# Side-chain swaps in a minibinder against a Kalanchoe MADS-box protein

Target, a MADS-box domain-containing protein from Kalanchoe fedtschenkoi: MATPIESVAAVRSIFKEKVEQIWRDLDELKVLCGADACVIIYGPDNVPQVWPPAGMDFRRVVAKFLGVPPEAAGTSRLVAKIRERFLKANILKNRAKLETLQMENRHQKLAKVIVDGMNGQADLSSLTAEDLTDVLDLIADQMRKIDERMDYLKEDHPAADGGSNAAEQQAEASLQTDDTNNNDEA

Starting binder: MKLKAKIRPDDDDDDDDDDDEIEIEVDIDDDDDDEEVEKILDKFFDKGLKKLIELKGGNISEEELYLILFKIQFTILKFMIKIKLKKKK

Backbone model:
């Protein structure tokens, strides 16, 4: 596409202008607060931009964060070590997020099987034995919650409704399924 | 394969009146196709509905009736899954 090359140059120019504005704002903040701080920004070409300007002030702050003496390595090596630590932390965070999303997707898959099954529309043949076993466990959990709700109702607590999860949502769908299998009326 | 379920509509310390429970025992052969299994499970559902209609005239709230209906439907789905598990050899 012809626009990507012109768009890349425009993006780089805007990035440079934004970084320079940030550096000016940080210079003013440093005068006011005096706190030890540094900023590393990676642009579209993956080249790090640093504040304060590369030198002993930057190295001192970065080395303090890393827990090493400032003279232990040059600026390039210290920046690389911070980036490595950041990437490792991001990998671990992304792995944990992926695992959470996979568990959420599996739960949604199994819940859909139950909803479709109560509507008479489940395709159980497409499921693995592991999937089917997990659906059985989820059904058992739902039936236990129903039993708890029925026990609560016998204690005459009509205002408290702790059992209003998936079971109430399925009542109307189940009645529609019954209309298709209405054999006891004959 | 034999499948058993017993569904009681209320607190059932009353052993004198077993008419209030919904029972199913199903023996599914390996040769039964999906249509035959569906017919067997449909008969269980019809029995459950008939029992629910009888209970509606008694001292059971509308919420309790819906909860029993859910248990019937979950039982049927559980049986369908167990039948499929047996056939995935």

The site is a mostly helical, hydrophobic stretch of the target, running from Ile114 and Met118 past Leu124 and Leu136 to Ile146 and Met150, with the charged Asp147, Arg149 and Lys154 at one end. The binder lays its second helix along it. Residues numbered above 100 are always the target's, and the rest are the binder's.

All structures and outcomes here are computed predictions, not laboratory measurements. Each trial is compared with the working design, the best so far, and its swaps are dropped unless stated otherwise.

## Trial 1: p.Phe74Tyr + p.Leu77Met

What do a hydroxyl and a more flexible chain do in the middle of helix 2? The pair underperforms in silico. Tyr74 keeps phenylalanine's partners, including Ile139, Met143 and Ile146. Met77 adds Met118 to leucine's Ile114, Gly117 and Ile139, while Lys84 loses its hydrogen bond to Ser125. Burying a hydroxyl may be costly, but neither swap is isolated.

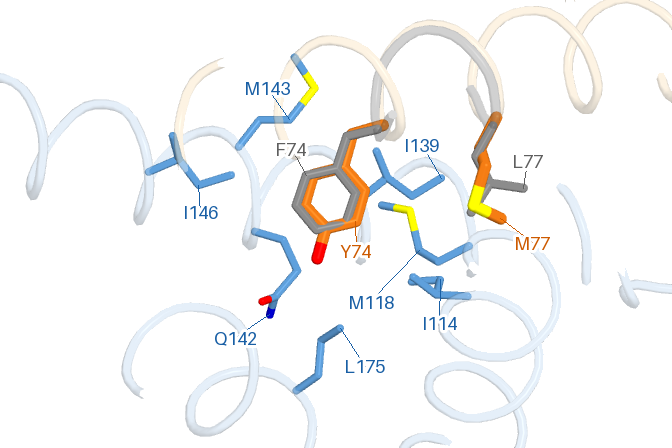
Binder p.Phe74Tyr + p.Leu77Met near target Ile114, Met118 and Ile139, with old side chains gray, new ones orange and target residues blue. Only one of the repeated predictions is pictured each time, with dashes for its possible hydrogen bonds; the text follows the consensus of the predictions, so the two can differ.

## Trial 2: p.Asp11Ser + p.Phe70Asn

How do small polar residues fare in a loop and on helix 2? They bring a large predicted loss, and the binder can no longer be placed reliably. Asp11 formed a salt bridge with Lys154, and Phe70 covered Met118. Losing either the charge or the ring could be responsible.

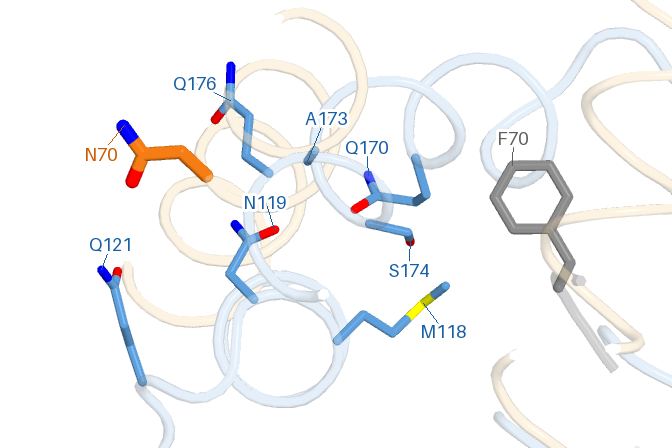
Binder p.Phe70Asn, overlaid on the earlier pose, near target Met118 and Asn119.

## Trial 3: p.Leu67Phe + p.Ile81Thr

What if one helix 2 residue grows while another turns polar? The variant is predicted to bind far more weakly, with no dependable pose. Leu67 lay against Ile146, Arg149 and Met150, and Ile81 against Leu124, Leu132, Val135 and Leu136. The ring may crowd the first patch, or threonine's hydroxyl may suit the second poorly.

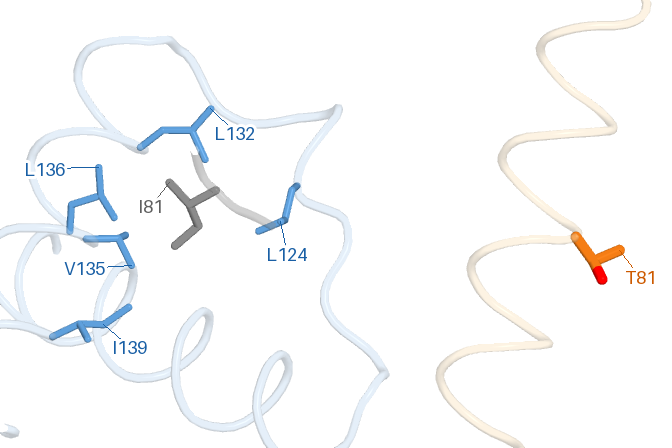
Binder p.Ile81Thr, overlaid on the earlier pose, among target Leu124, Leu132, Val135 and Leu136.

## Trial 4: p.Phe74Leu + p.Lys84Ser

Does shortening two helix 2 side chains matter? The prediction is essentially unchanged. Leu74 retains Met118, Ile139 and Met143 but gives up Ile114, Gln142 and Ile146. Ser84 loses the Ser125 hydrogen bond and only grazes Leu124. Phe70 now reaches Ile146, which may compensate.

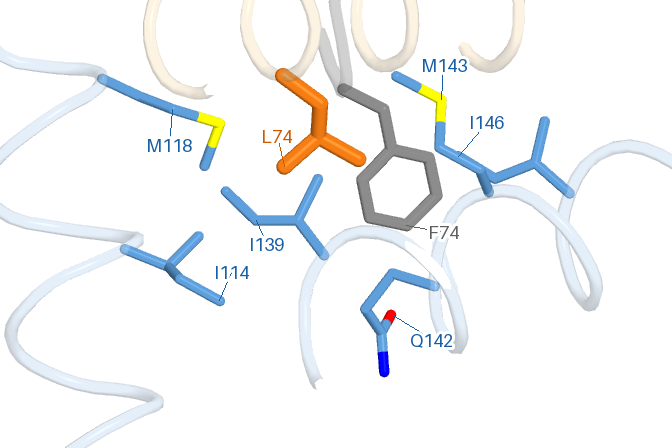
Binder p.Phe74Leu near target Met118, Ile139 and Met143.

## Trial 5: p.Lys51Gly

What does glycine do in helix 1? It is expected to hurt badly, leaving the binding mode uncertain. Lys51 has no lasting contact with the target, so the interface offers no explanation. Glycine favors helices poorly and may unsettle the binder's fold.

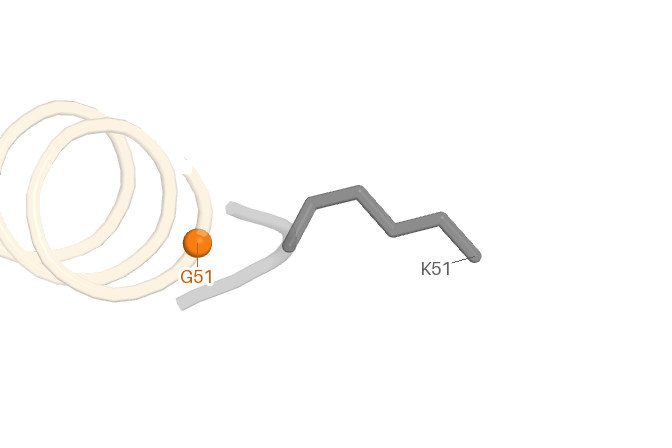
Binder p.Lys51Gly, overlaid on the earlier pose, with no target residue close enough to draw.

## Trial 6: p.Glu63Asp + p.Phe70Gln

How does helix 2 respond to a shorter acid and an amide? The design underperforms severely in silico and finds no convincing pose. Glu63 paired with Arg149 and rested on Leu153, which aspartate may struggle to reach. Glutamine also removes the hydrophobic cover on Met118, so the cause remains open.

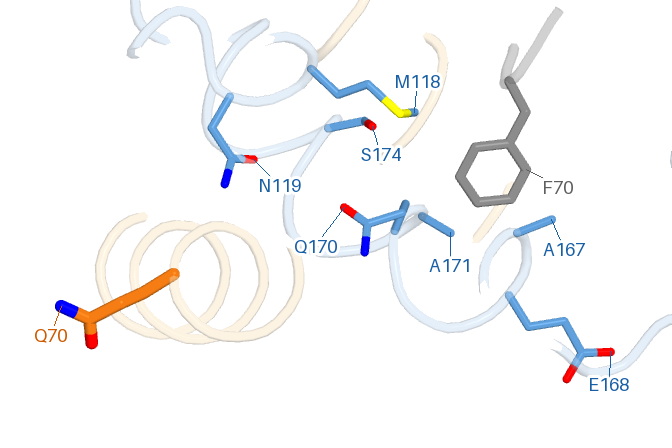
Binder p.Phe70Gln, overlaid on the earlier pose, near target Met118, Ala167 and Glu168.

## Trial 7: p.Phe70Tyr

What difference does one hydroxyl make on this helix 2 ring? The predicted loss is large, and the pose becomes unreliable. Phe70 sat against Met118, where a polar ring tip may be unwelcome, although there is no trustworthy structure to confirm it.

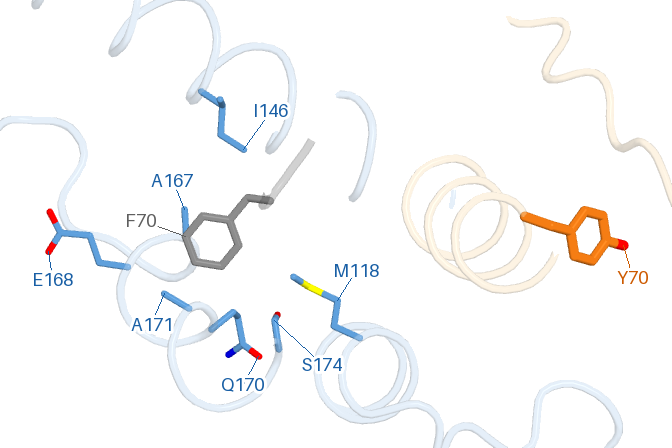
Binder p.Phe70Tyr, overlaid on the earlier pose, near target Met118, Ile146 and Glu168.

## Trial 8: p.Leu67Glu

What about an acid early in helix 2? It is predicted to bind more weakly. Glu67 gains a salt bridge to Arg149 and keeps Met150, but loses leucine's contact with Ile146. The new charge pair apparently cannot repay the lost hydrophobic packing.

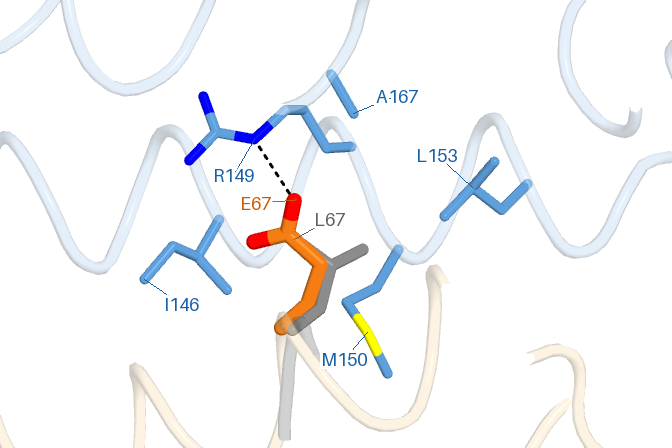
Binder p.Leu67Glu near target Ile146, Arg149 and Met150.

## Trial 9: p.Phe74Trp + p.Thr75Leu

What does extra hydrophobic bulk do midway along helix 2? It is expected to hurt. Leu75 settles on Met143, which threonine only brushed, but Trp74 cedes Ile146 to Phe70. Ile68 also leaves Met150, Phe70 leaves Met118, and Lys78 leaves Leu136. Together, the larger side chains seem to disturb the helix's seating.

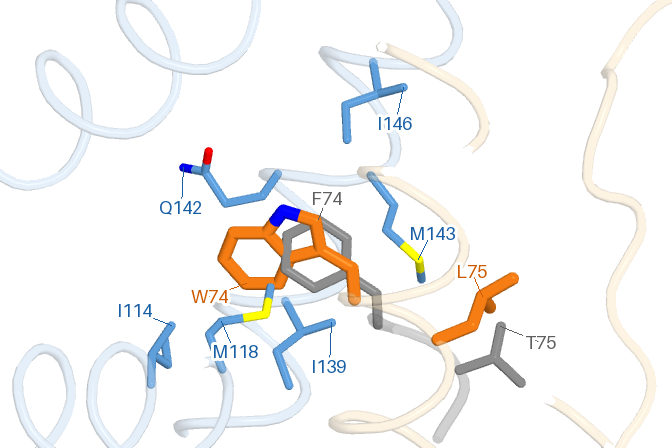
Binder p.Phe74Trp + p.Thr75Leu near target Met118, Ile139 and Met143.

## Trial 10: p.Gln73Lys

How does an added positive charge on helix 2 fare? It outperforms in silico and enters the working design. Lys73 leans on Met118 as glutamine did, while Lys84 and Lys88 lose their hydrogen bonds to Ser125. Lysine's long carbon chain may suit methionine, but the contacts do not explain the gain.

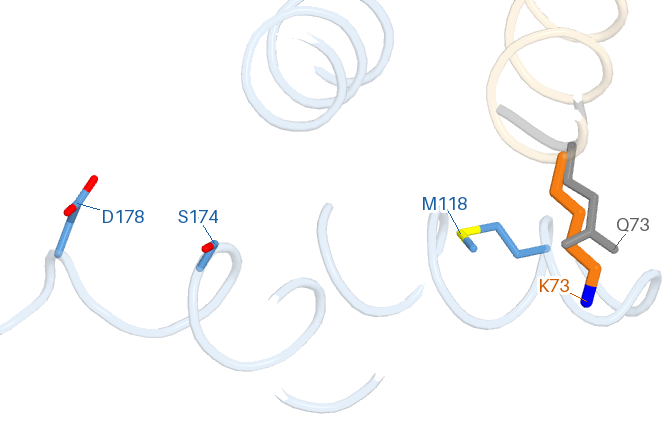
Binder p.Gln73Lys near target Met118, Ser174 and Asp178.

## Trial 11: p.Leu77Phe

What happens with a ring one turn further along? Predicted binding holds level. Phe77 keeps Ile114, Gly117 and Ile139 and adds Val113, Ala122 and Leu124. However, Met80 and Ile81 both lose Leu124, so the ring appears mainly to redistribute the packing.

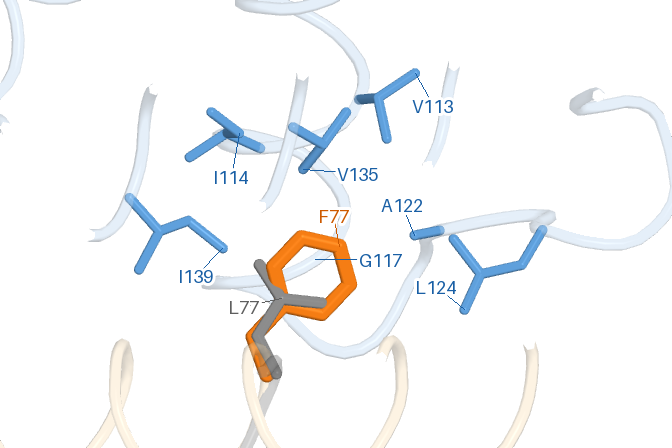
Binder p.Leu77Phe near target Val113, Ile114, Ala122 and Leu124.

## Trial 12: p.Phe70Trp + p.Leu77Gln

How do a larger ring and an amide combine on helix 2? They produce a steep predicted loss, with no credible placement. Phe70 touched Met118 and Glu168, while Leu77 lay against Ile114, Gly117 and Ile139. Glutamine may be too polar for that patch, though this pair alone cannot show it.

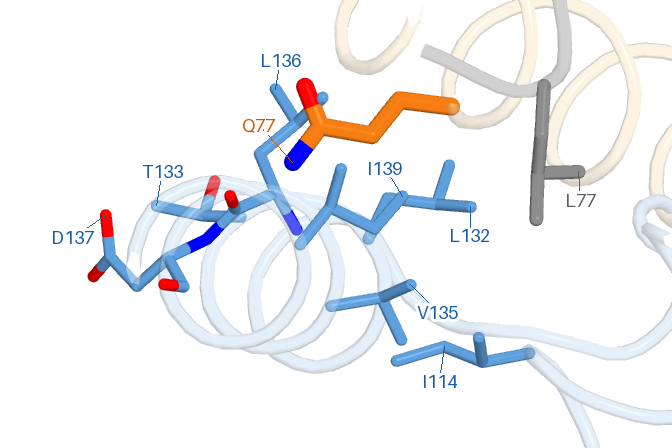
Binder p.Leu77Gln, overlaid on the earlier pose, near target Ile114, Val135 and Ile139.

## Trial 13: p.Glu62Ile + p.Glu64His

What follows from replacing two acids at the start of helix 2? Predicted binding is much weaker, and the pose is unresolved. Glu62 had no regular target partner, and Glu64 touched Leu153. Acids often stabilize a helix's beginning, so the cost may lie within the binder.

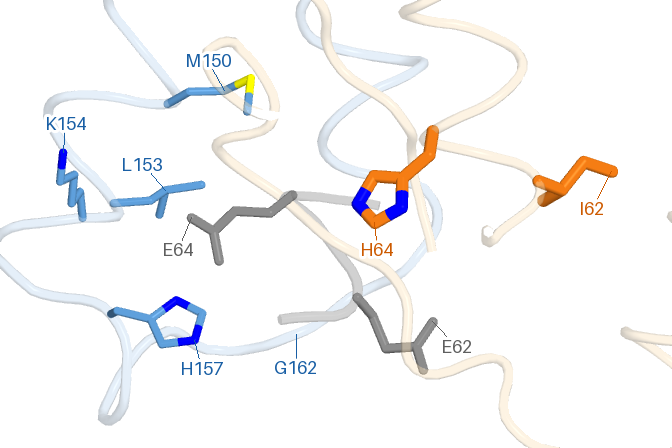
Binder p.Glu62Ile + p.Glu64His, overlaid on the earlier pose, near target Met150, Leu153 and Lys154.

## Trial 14: p.Pro9Val + p.Lys78Gln

What comes of changing a loop proline and a helix 2 lysine? The result is a predicted gain, and both swaps join Lys73 in the working design. Pro9 skimmed Met150, Asp151 and Lys154, whereas Val9 makes no persistent contact. Gln78 keeps Leu136 and adds Ile139, and Lys71 gains Met143. A neutral side chain may suit this hydrophobic surface better, but the loop change could matter too.

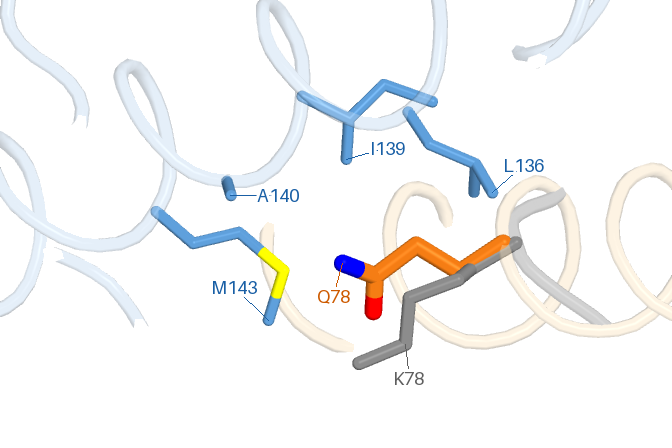
Binder p.Lys78Gln near target Leu136, Ile139 and Met143.

## Trial 15: p.Phe70Trp

What does this helix 2 tryptophan do alone? It makes little difference in silico. Trp70 keeps Met118 and lets go of Glu168. This points to Gln77 as the likelier problem in trial 12, and suggests that size was not tyrosine's difficulty in trial 7, although the working design has since changed.

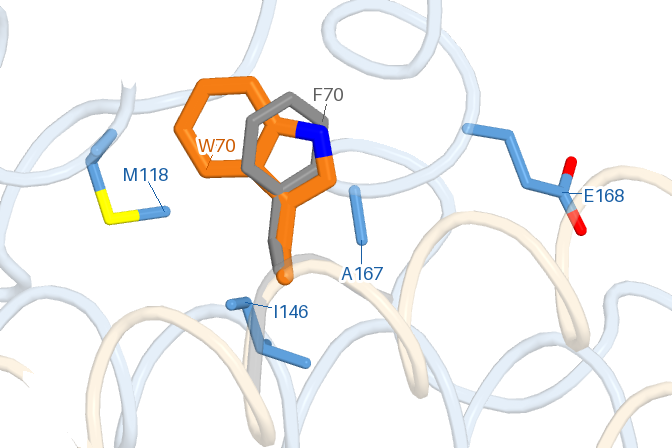
Binder p.Phe70Trp near target Met118, Ile146 and Glu168.

## Trial 16: p.Ile81Val

Does one carbon fewer matter late in helix 2? Predicted binding stays about the same. Val81 keeps Leu124, Leu132, Val135 and Leu136, though Phe74 loses Ile114 and Gln78 loses Leu136. Valine resembles threonine in shape, so trial 3 more likely suffered from the hydroxyl or from Phe67 than from a smaller residue here.

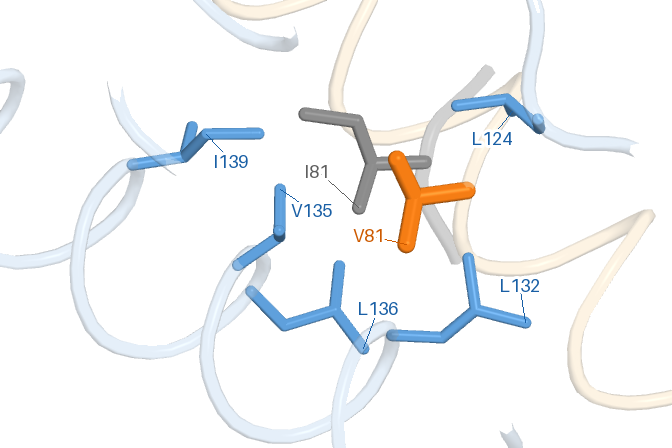
Binder p.Ile81Val among target Leu124, Leu132, Val135 and Leu136.

## Trial 17: p.Glu64Met

How does a hydrophobic chain fare near the start of helix 2? There is neither a predicted gain nor a loss. Met64 extends from Leu153 to Met150 and Lys154, but Ile68 loses Met150 and Lys71 trades Met143 for it. These shifts may cancel out, and the acid at 64 appears dispensable on its own.

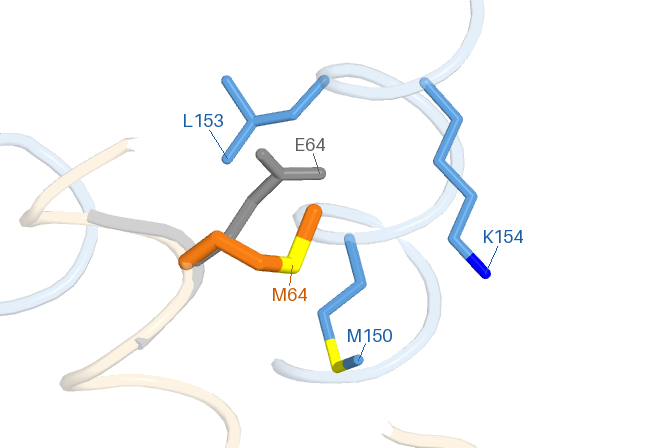
Binder p.Glu64Met near target Met150, Leu153 and Lys154.

## Trial 18: p.Asp10Val + p.Asp11Leu

What if two loop acids become hydrophobic? The variant underperforms heavily in silico, without a reliable pose. Asp11 lay against Lys154, and Asp10 was just within its reach. The swaps may remove a useful attraction or reshape the loop, and their effects cannot be separated.

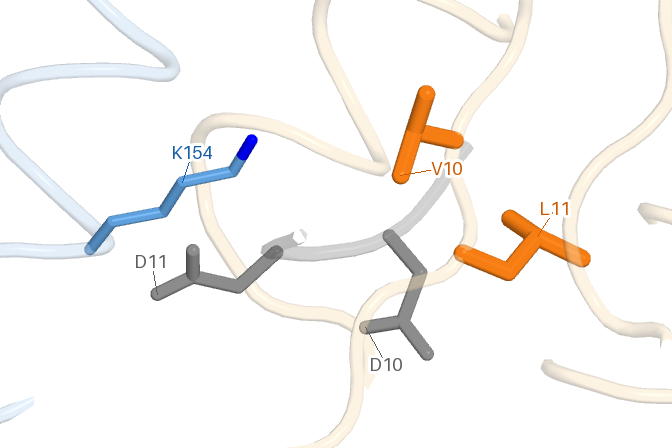
Binder p.Asp10Val + p.Asp11Leu, overlaid on the earlier pose, near target Lys154.

## The final design

The best design comes from trial 14 and carries p.Pro9Val + p.Gln73Lys + p.Lys78Gln. It is predicted to bind more tightly than the starting binder, with a confidently modelled interface.

Final binder: MKLKAKIRVDDDDDDDDDDDEIEIEVDIDDDDDDEEVEKILDKFFDKGLKKLIELKGGNISEEELYLILFKIKFTILQFMIKIKLKKKK

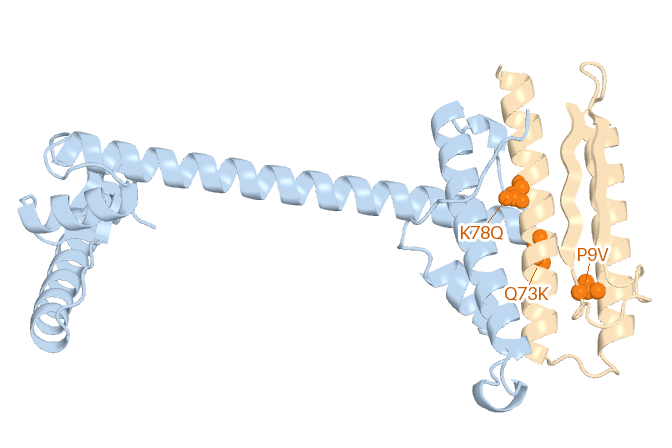
The whole final complex, with the target pale blue, the binder pale orange and side chains that differ from the start as orange spheres.

## What this target wants

The predictions favor a helix with a continuous hydrophobic face: Leu67 against Ile146 and Met150, Phe70 on Met118, Phe74 and Leu77 around Ile114 and Ile139, and Ile81 and Leu85 by Leu132. Size has some latitude, since Trp70, Phe77, Val81 and Leu74 (alongside Ser84) are each tolerated, but none improves the prediction.

Along the edges, the favored design has Lys73 beside Met118 and neutral Gln78, tested only with Val9, beside Leu136. It retains the salt bridges from Glu63 to Arg149 and Lys71 to Asp147, and keeps Asp11 near Lys154.

The clearest things to avoid are glutamate at 67, tyrosine at 70 and glycine at 51 in the supporting helix. Paired swaps also caution against other polar residues on the hydrophobic face, extra bulk at 74 and 75 together, and stripping the loop's acids. Additional contacts alone do not ensure a predicted gain.